User: The target is an archaeal ArnR1-like winged helix-turn-helix domain-containing protein.

Target sequence: MSLEFLTRSDVREILFELMWGDRFVRDLKTKTSSDDEFIEIKKRLLEDELVYDLRGDNNSPYLSLTDKGVAIVNRLYEVERILEGEDIDAD

Starting minibinder: NYSIKEKLDLLDEYYKKYKETKDKEVIKKFFTSPAFSISAEIVNYFEKNGILEEKFEKLYRRLKR

The predicted pose of the binder on its target:
């Protein structure tokens, strides 16, 4: 797994959105500049075992963090806060 | 539209309500709230598979560390 991948802003936004709960793929696509970029990111997240690719009752695809994904996201969030040098007002 | 603080405050509020009532509807309402926006379809999947409370407890633990 490439650390460079995790530094991409679109990847971080997708992972941070999933931190708050599972999301439909269609809702996560808005975090990327194109559908093609989202497909690449999802492929990498699956290959690195950071997400499950799941289906809801209507066969609608959604993503959920794996235990590995949770561990990564928590550290990434902590790193972002540290790099910004602030407790909470990073945005 | 919700800040990180607002989301965490809402999580605290609903977690407290759930611990007081043990009512699964509190969890479902929390997950589908505008701040967290987990779809009802996903939440129903959690409930059907008996993991709704587990998912809520895990989310609380992860975010409040």
């Amino acid at each position: 797994m490439s650390l460079e991948f995790l530094t991409r802003s679109d990847v971080r936004e997708i992972l941070f959105e999933l931190m708050w709960g599972d999301r439909f793929v269609r809702d996560l696509k808005t975090k990327t500049s194109s559908d093609d970029e989202f497909i690449e990111i999802k492929k990498r997240l699956l290959e690195d075992e950071l997400v499950y690719d799941l289906r809801g009752d209507n066969n609608s695809p959604y993503l959920s963090l794996t235990d590995k994904g949770v561990a990564i996201v928590n550290r990434l969030y902590e790193v972002e806060r540290i790099l910004e040098g602030e407790d909470i007002d990073a945005d | 539209n919700y800040s990180i603080k607002e989301k965490l405050d809402l999580l605290d509020e609903y977690y407290k309500k759930y611990k007081e009532t043990k009512d699964k509807e509190v969890i479902k309402k929390f997950f589908t709230s505008p701040a967290f926006s987990i779809s009802a379809e996903i939440v129903n999947y959690f409930e059907k598979n008996g993991i709704l409370e587990e998912k809520f407890e895990k989310l609380y633990r992860r975010l409040k560390r």

All structures and binding effects here are computed predictions, not measurements.

The first step is S39L/F46N. Binder loop residue S39 rests against target F24, and F46, in helix 3, against target D22. Does predicted binding get better or worse?

Advisor: Worse, most likely. No reliable pose emerges, and the effects of the two substitutions cannot be separated. The starting design remains the parent, the best so far, on which the next step builds.

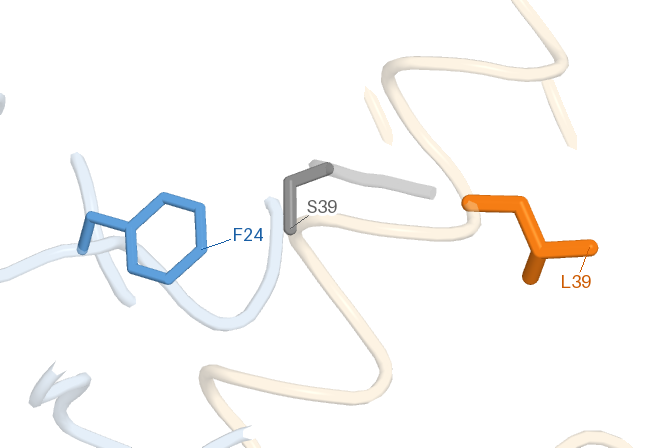
S39L overlaid on the parent's pose near target F24, with the old side chain gray, the new one orange and the target blue. Each close-up shows one of several predicted models, with close polar atoms joined by dashes; the text follows the consensus of the predictions, so the two can differ.

User: E41, in binder helix 3, touches target F24. Would you expect E41→R to destabilise the complex?

Advisor: No, stability likely stays about the same, so the parent stands. Arginine keeps that contact and hydrogen-bonds to target S60 and the D57 backbone, but sits near the positive target R26. Repulsion may offset the new bonds.

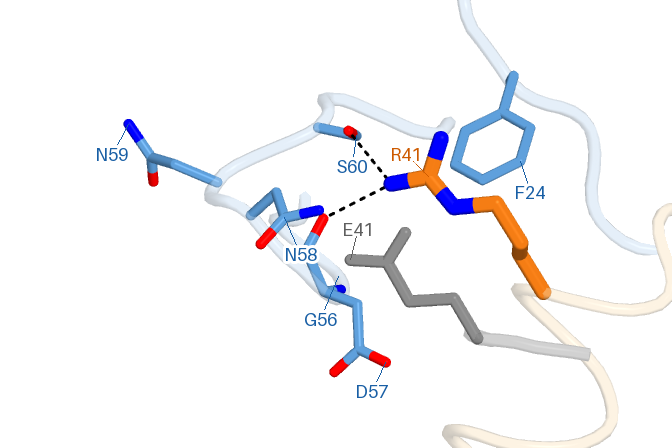
E41→R with target F24, D57 and S60.

User: Does F46→R, at the binder position facing target D22, strengthen the predicted hold?

Advisor: No, binding is predicted to weaken, and the pose is uncertain. An opposite charge near D22 apparently cannot make up for losing the ring.

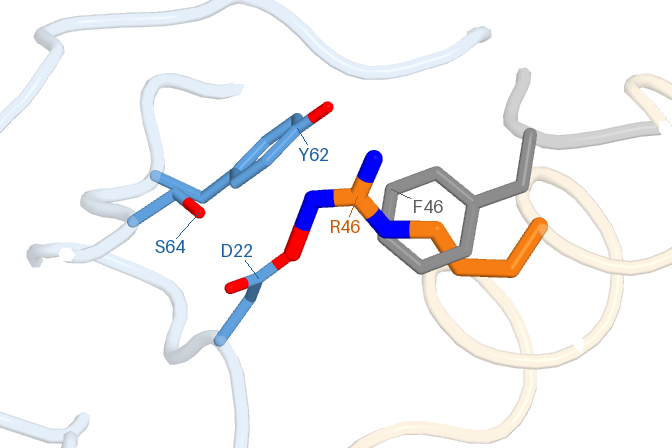
F46→R with target D22, Y62 and S64.

User: L8, in binder helix 1, leans on target W20. Following L8→Q, how does the binder compare with the parent?

Advisor: It is expected to bind comparably. Glutamine makes no lasting target contact, which suggests that this leucine's packing is dispensable. The parent keeps L8.

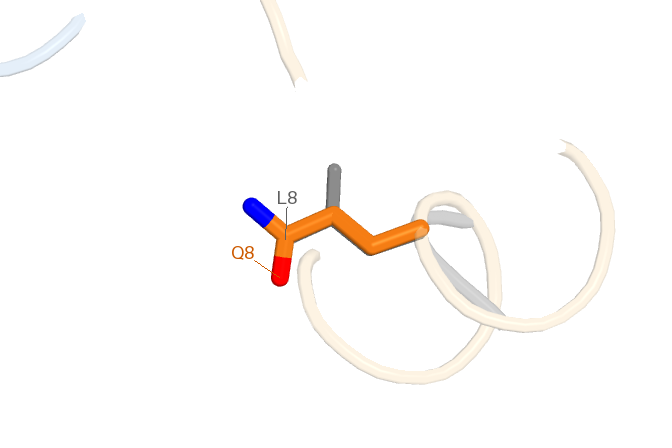
L8→Q, with the parent overlaid on the variant's pose.

User: In binder helix 3, E41 meets target F24, while N44 has no steady partner. Should E41→D/N44→D bind more tightly or more loosely?

Advisor: Neither; it is predicted to bind about as well and is not kept. D41 still reaches target F24, and D44 stays unengaged. Binder F46 picks up target Y62, and binder R62 bonds to the target L65 backbone, without evident benefit.

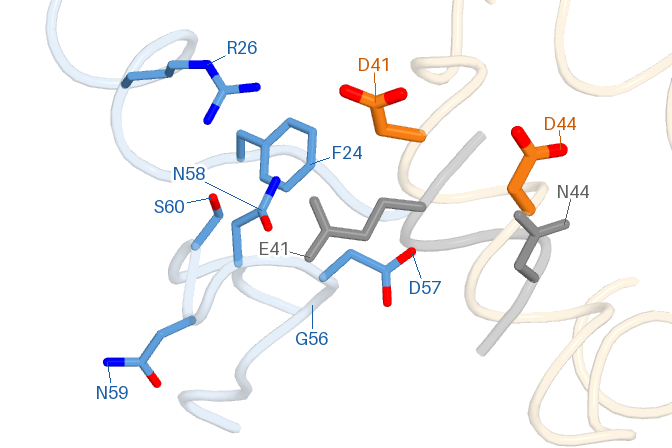
E41→D/N44→D with target F24, R26 and D57.

User: Is F46→H, replacing the binder's phenyl ring against target D22, likely to damage the interface?

Advisor: No, it likely benefits binding greatly, and this variant becomes the parent. Histidine still lies against D22 and now hydrogen-bonds to it, while binder K58 gains a salt bridge with target D67. A ring able to donate a hydrogen bond plausibly suits this acidic spot better than a nonpolar one.

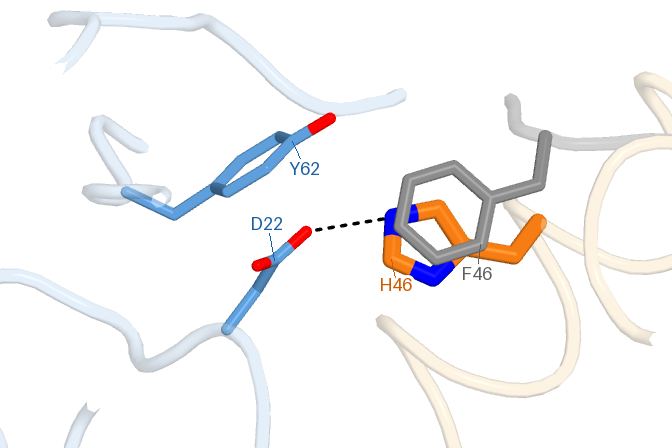
F46→H with target D22 and Y62.

User: Binder loop residue I38 sits against target G21. Does predicted binding get worse or better with I38→Q?

Advisor: Worse, most likely. Glutamine hydrogen-bonds to the target D22 backbone, but the G21 packing disappears. Binder S37 also loses its backbone bond to target R23, and binder R65 its salt bridge with target E78. The loop may need nonpolar packing to stay seated.

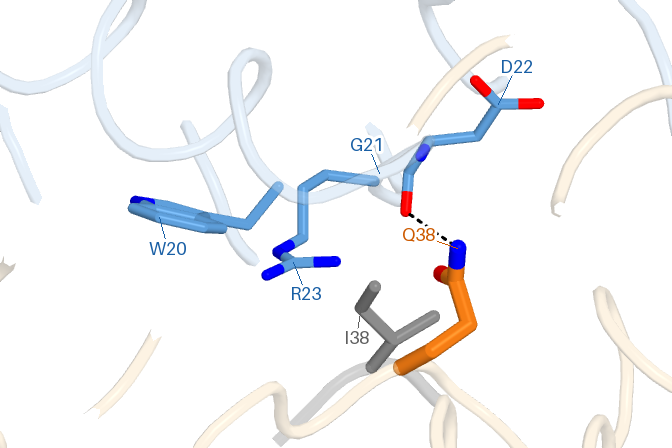
I38→Q with target W20, G21, D22 and R23.

User: K7, in binder helix 1, lies against target W20. Would you expect K7→W to destabilise the complex?

Advisor: Yes, it is likely destabilised severely. There is no dependable pose to inspect, but a slender, flexible lysine may fit beside target W20 where a rigid indole cannot.

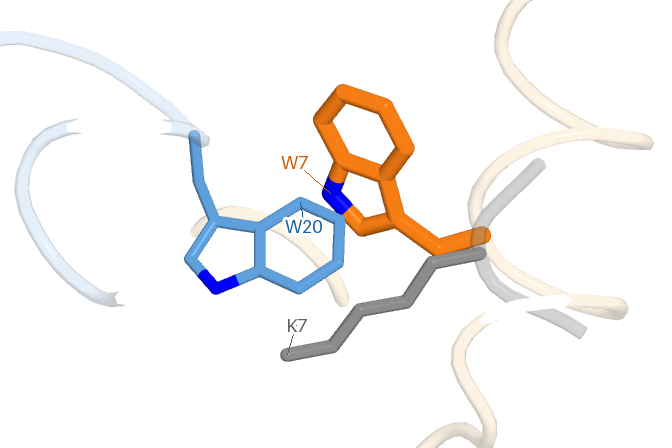
K7→W with target W20.

User: Does S39→I, at the binder loop's contact with target F24, strengthen the modelled grip?

Advisor: No, predicted binding gets far weaker, with no trustworthy pose. Leucine here was also part of a weaker variant, so this position may have little room for a larger, hydrophobic side chain.

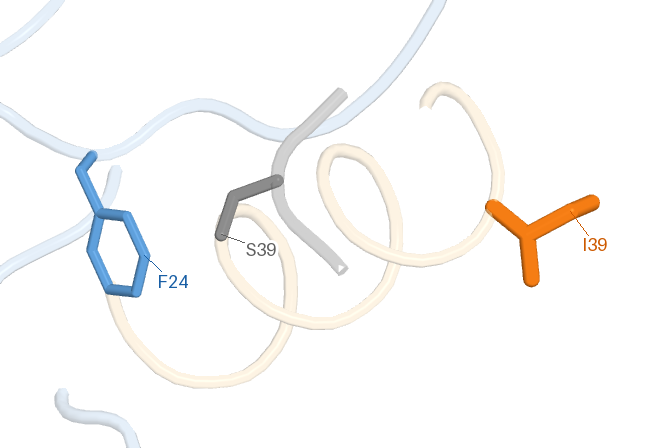
S39→I overlaid on the parent's pose near target F24.

User: I42, in binder helix 3, nestles among target D22, R23, F24 and Y62. After I42→L, how does the binder compare with the parent?

Advisor: It is predicted to bind better, so L42 joins H46 in the new parent. Leucine touches the same residues, while the bond from binder H46 to target D22 and the bridge from binder R65 to target E78 are lost. The contacts do not explain the gain; leucine's shape or its preference for helices might.

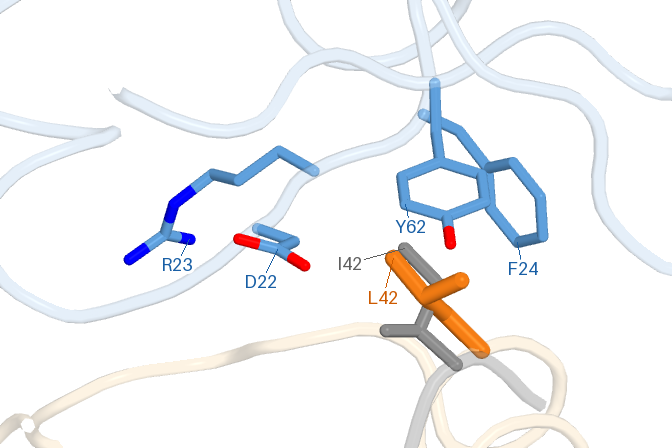
I42→L with target D22, R23, F24 and Y62.

User: Binder H46 now touches target D22 and hydrogen-bonds to target Y62. Should H46→Y bind more tightly or more loosely?

Advisor: Neither; predicted binding is about equal, and H46 stays. Tyrosine both packs against target D22 and hydrogen-bonds to it. Together with the earlier variants, this suggests that position 46 favors a ring with a hydrogen-bonding group.

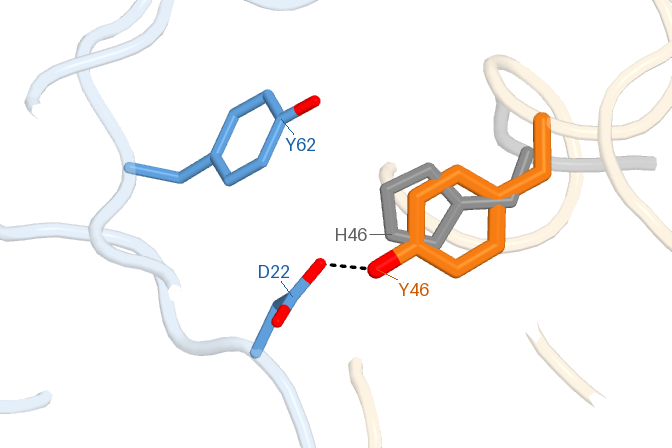
H46→Y with target D22 and Y62.

User: Y45, in binder helix 3, covers target G56 and D57 and bonds to the R55 backbone. Binder L59, in helix 4, touches target W20. Would Y45→T/L59→W damage the interface?

Advisor: Yes, binding likely suffers badly. Threonine keeps the packing but hydrogen-bonds to target D57 instead of R55. Tryptophan retains target W20 and bonds to the M19 backbone. Lost reach at 45 or crowding at 59 could be responsible, but neither is isolated.

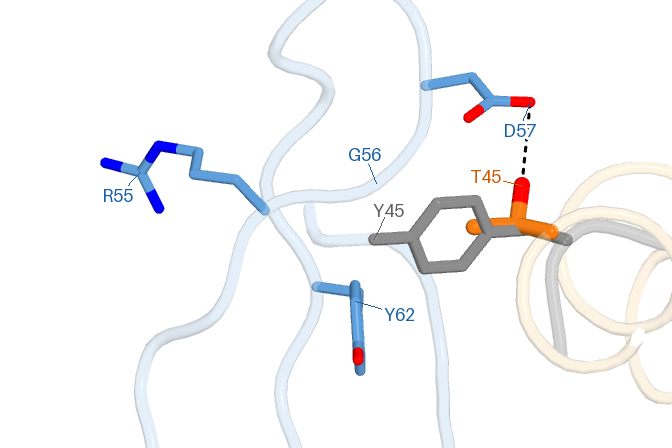
Y45→T with target R55, G56, D57 and Y62.

User: Returning to the binder residue against target G21, does I38→F make predicted binding worse or better?

Advisor: Much worse, most likely. Phenylalanine touches both target G21 and D22, and binder H46 rearranges its contacts. Since glutamine also fares poorly, the site seems to prefer a moderately sized aliphatic side chain.

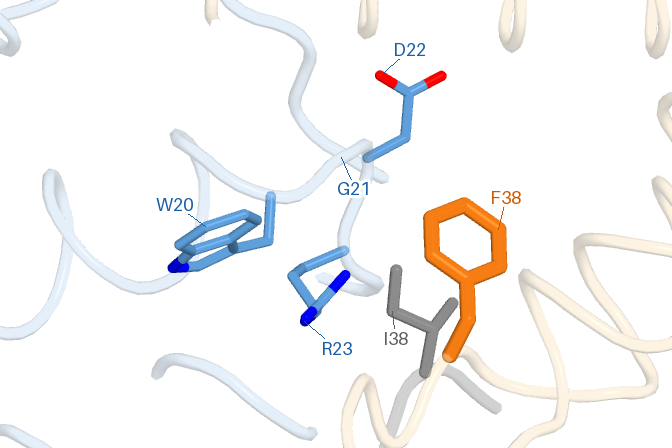
I38→F with target W20, G21, D22 and R23.

User: F31, in binder helix 2, only grazes target W20, while L63, in helix 4, contacts target M19 and W20. Would you expect F31→Q/L63→Y to destabilise the complex?

Advisor: No, stability is likely about unchanged, and the parent stays. Q31 has no persistent target contact. Y63 keeps leucine's partners, reaches target N74 and bonds to the M19 backbone. Both substitutions may be tolerated, or their effects may cancel.

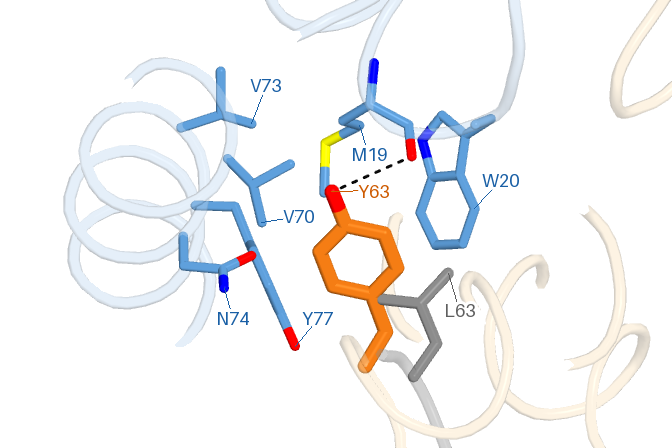
L63→Y with target M19, W20 and N74.

User: K55, in binder helix 4, forms a salt bridge with target D22. Does K55→Q strengthen the predicted hold?

Advisor: No, modelled binding stays roughly where it was, so K55 remains. Glutamine hydrogen-bonds to the same aspartate, suggesting that a neutral donor can stand in for the charge.

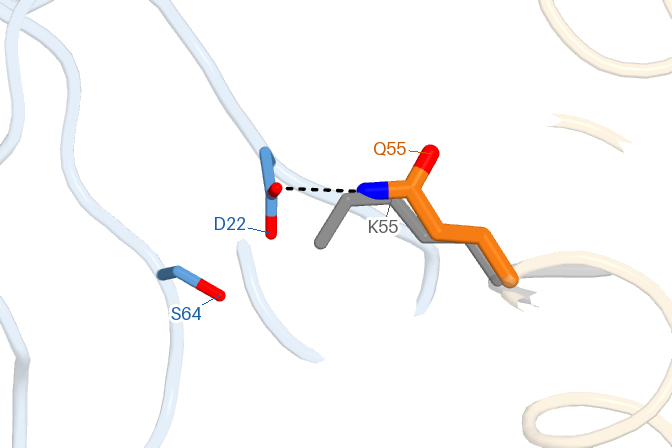
K55→Q with target D22 and S64.

User: Binder loop residue F36 touches target W20 and makes a backbone hydrogen bond to R23. Binder L42 meets target D22, R23, F24 and Y62. Should F36→Y/L42→S bind better or worse than the parent?

Advisor: It is predicted to bind far worse, and no convincing pose forms. Serine may leave a cavity where leucine sat, though the added hydroxyl at 36 could also contribute.

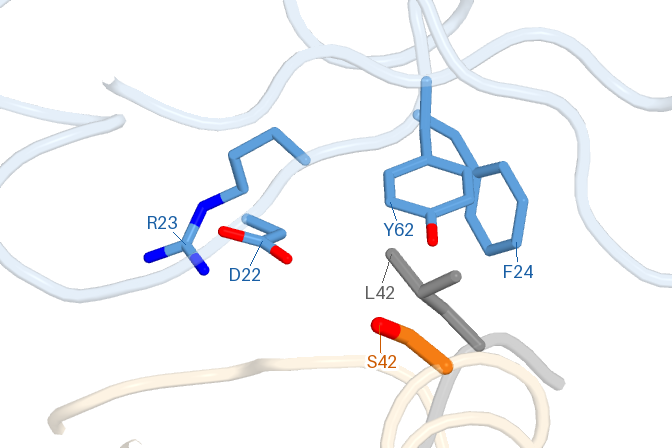
L42→S with target D22, R23, F24 and Y62.

User: R62, in binder helix 4, bonds to the target M19 backbone and touches V70. Is R62→M expected to bind more tightly or more loosely?

Advisor: Far more loosely, by prediction. Methionine contacts target M19 and V70 but cannot donate that hydrogen bond, and binder Y45 loses its bond to the target R55 backbone. Arginine's charged tip probably supplies something that packing alone cannot.

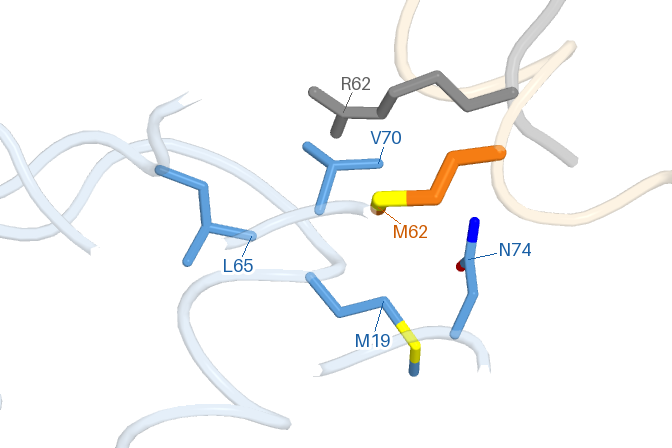
R62→M with target M19, L65, V70 and N74.

User: I4, in binder helix 1, touches target Y77, and binder L63 touches target M19 and W20. Would I4→Y/L63→V damage the interface?

Advisor: No, it likely benefits binding, and both substitutions are kept. Y4 spans target W20, Y77 and R81, while V63 retains only W20. Binder R62 gains packing against target M19 and a bond to the L18 backbone. Broader aromatic contact or more room for the arginine could explain it; neither substitution can be credited alone.

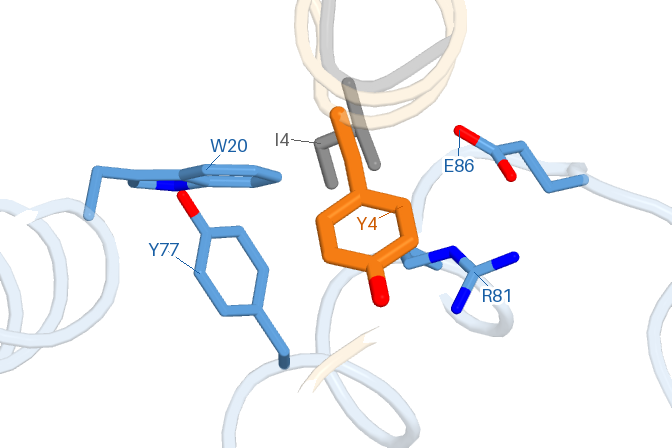
I4→Y with target W20, Y77, R81 and E86.

User: Which design comes out best overall?

Advisor: The one carrying I4→Y/I42→L/F46→H/L63→V, predicted to bind far better than the start, with a confidently modelled interface: NYSYKEKLDLLDEYYKKYKETKDKEVIKKFFTSPAFSISAELVNYHEKNGILEEKFEKLYRRVKR

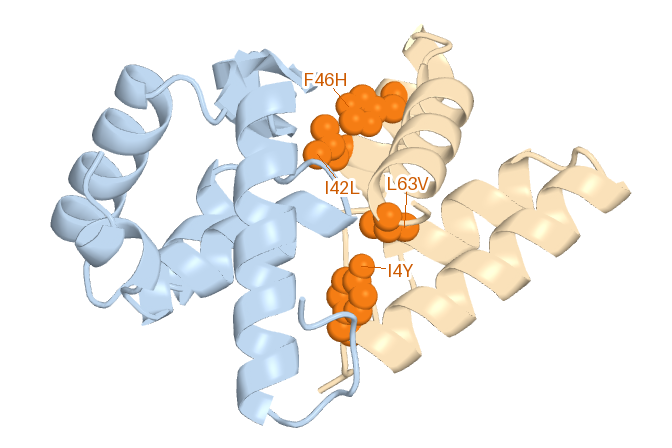
The whole final complex, with the target pale blue, the binder pale orange and side chains that differ from the start as orange spheres.

User: What does this target want from a binder?

Advisor: The predictions favor surrounding target W20 with rings and aliphatic chains, here binder Y4, K7, F36, L59 and V63, with binder R62 bonding to the backbone nearby. Along target G21 to F24, they favor closely fitted binder residues: isoleucine at 38, a small serine at 39 and leucine at 42.

Target D22 appears best served by a hydrogen-bonding ring at binder position 46, histidine or tyrosine, and a donor such as lysine or glutamine at 55. Binder Y45 and K48 engage the strand around target D57, though their separate contributions are untested.

Binder positions 8, 41 and 44 appear tolerant. The predictions disfavor extra bulk at 7 or 39, glutamine or phenylalanine at 38, arginine at 46 and methionine at 62. Shrinking 42 or 45 also looks risky, although that evidence comes only from paired substitutions.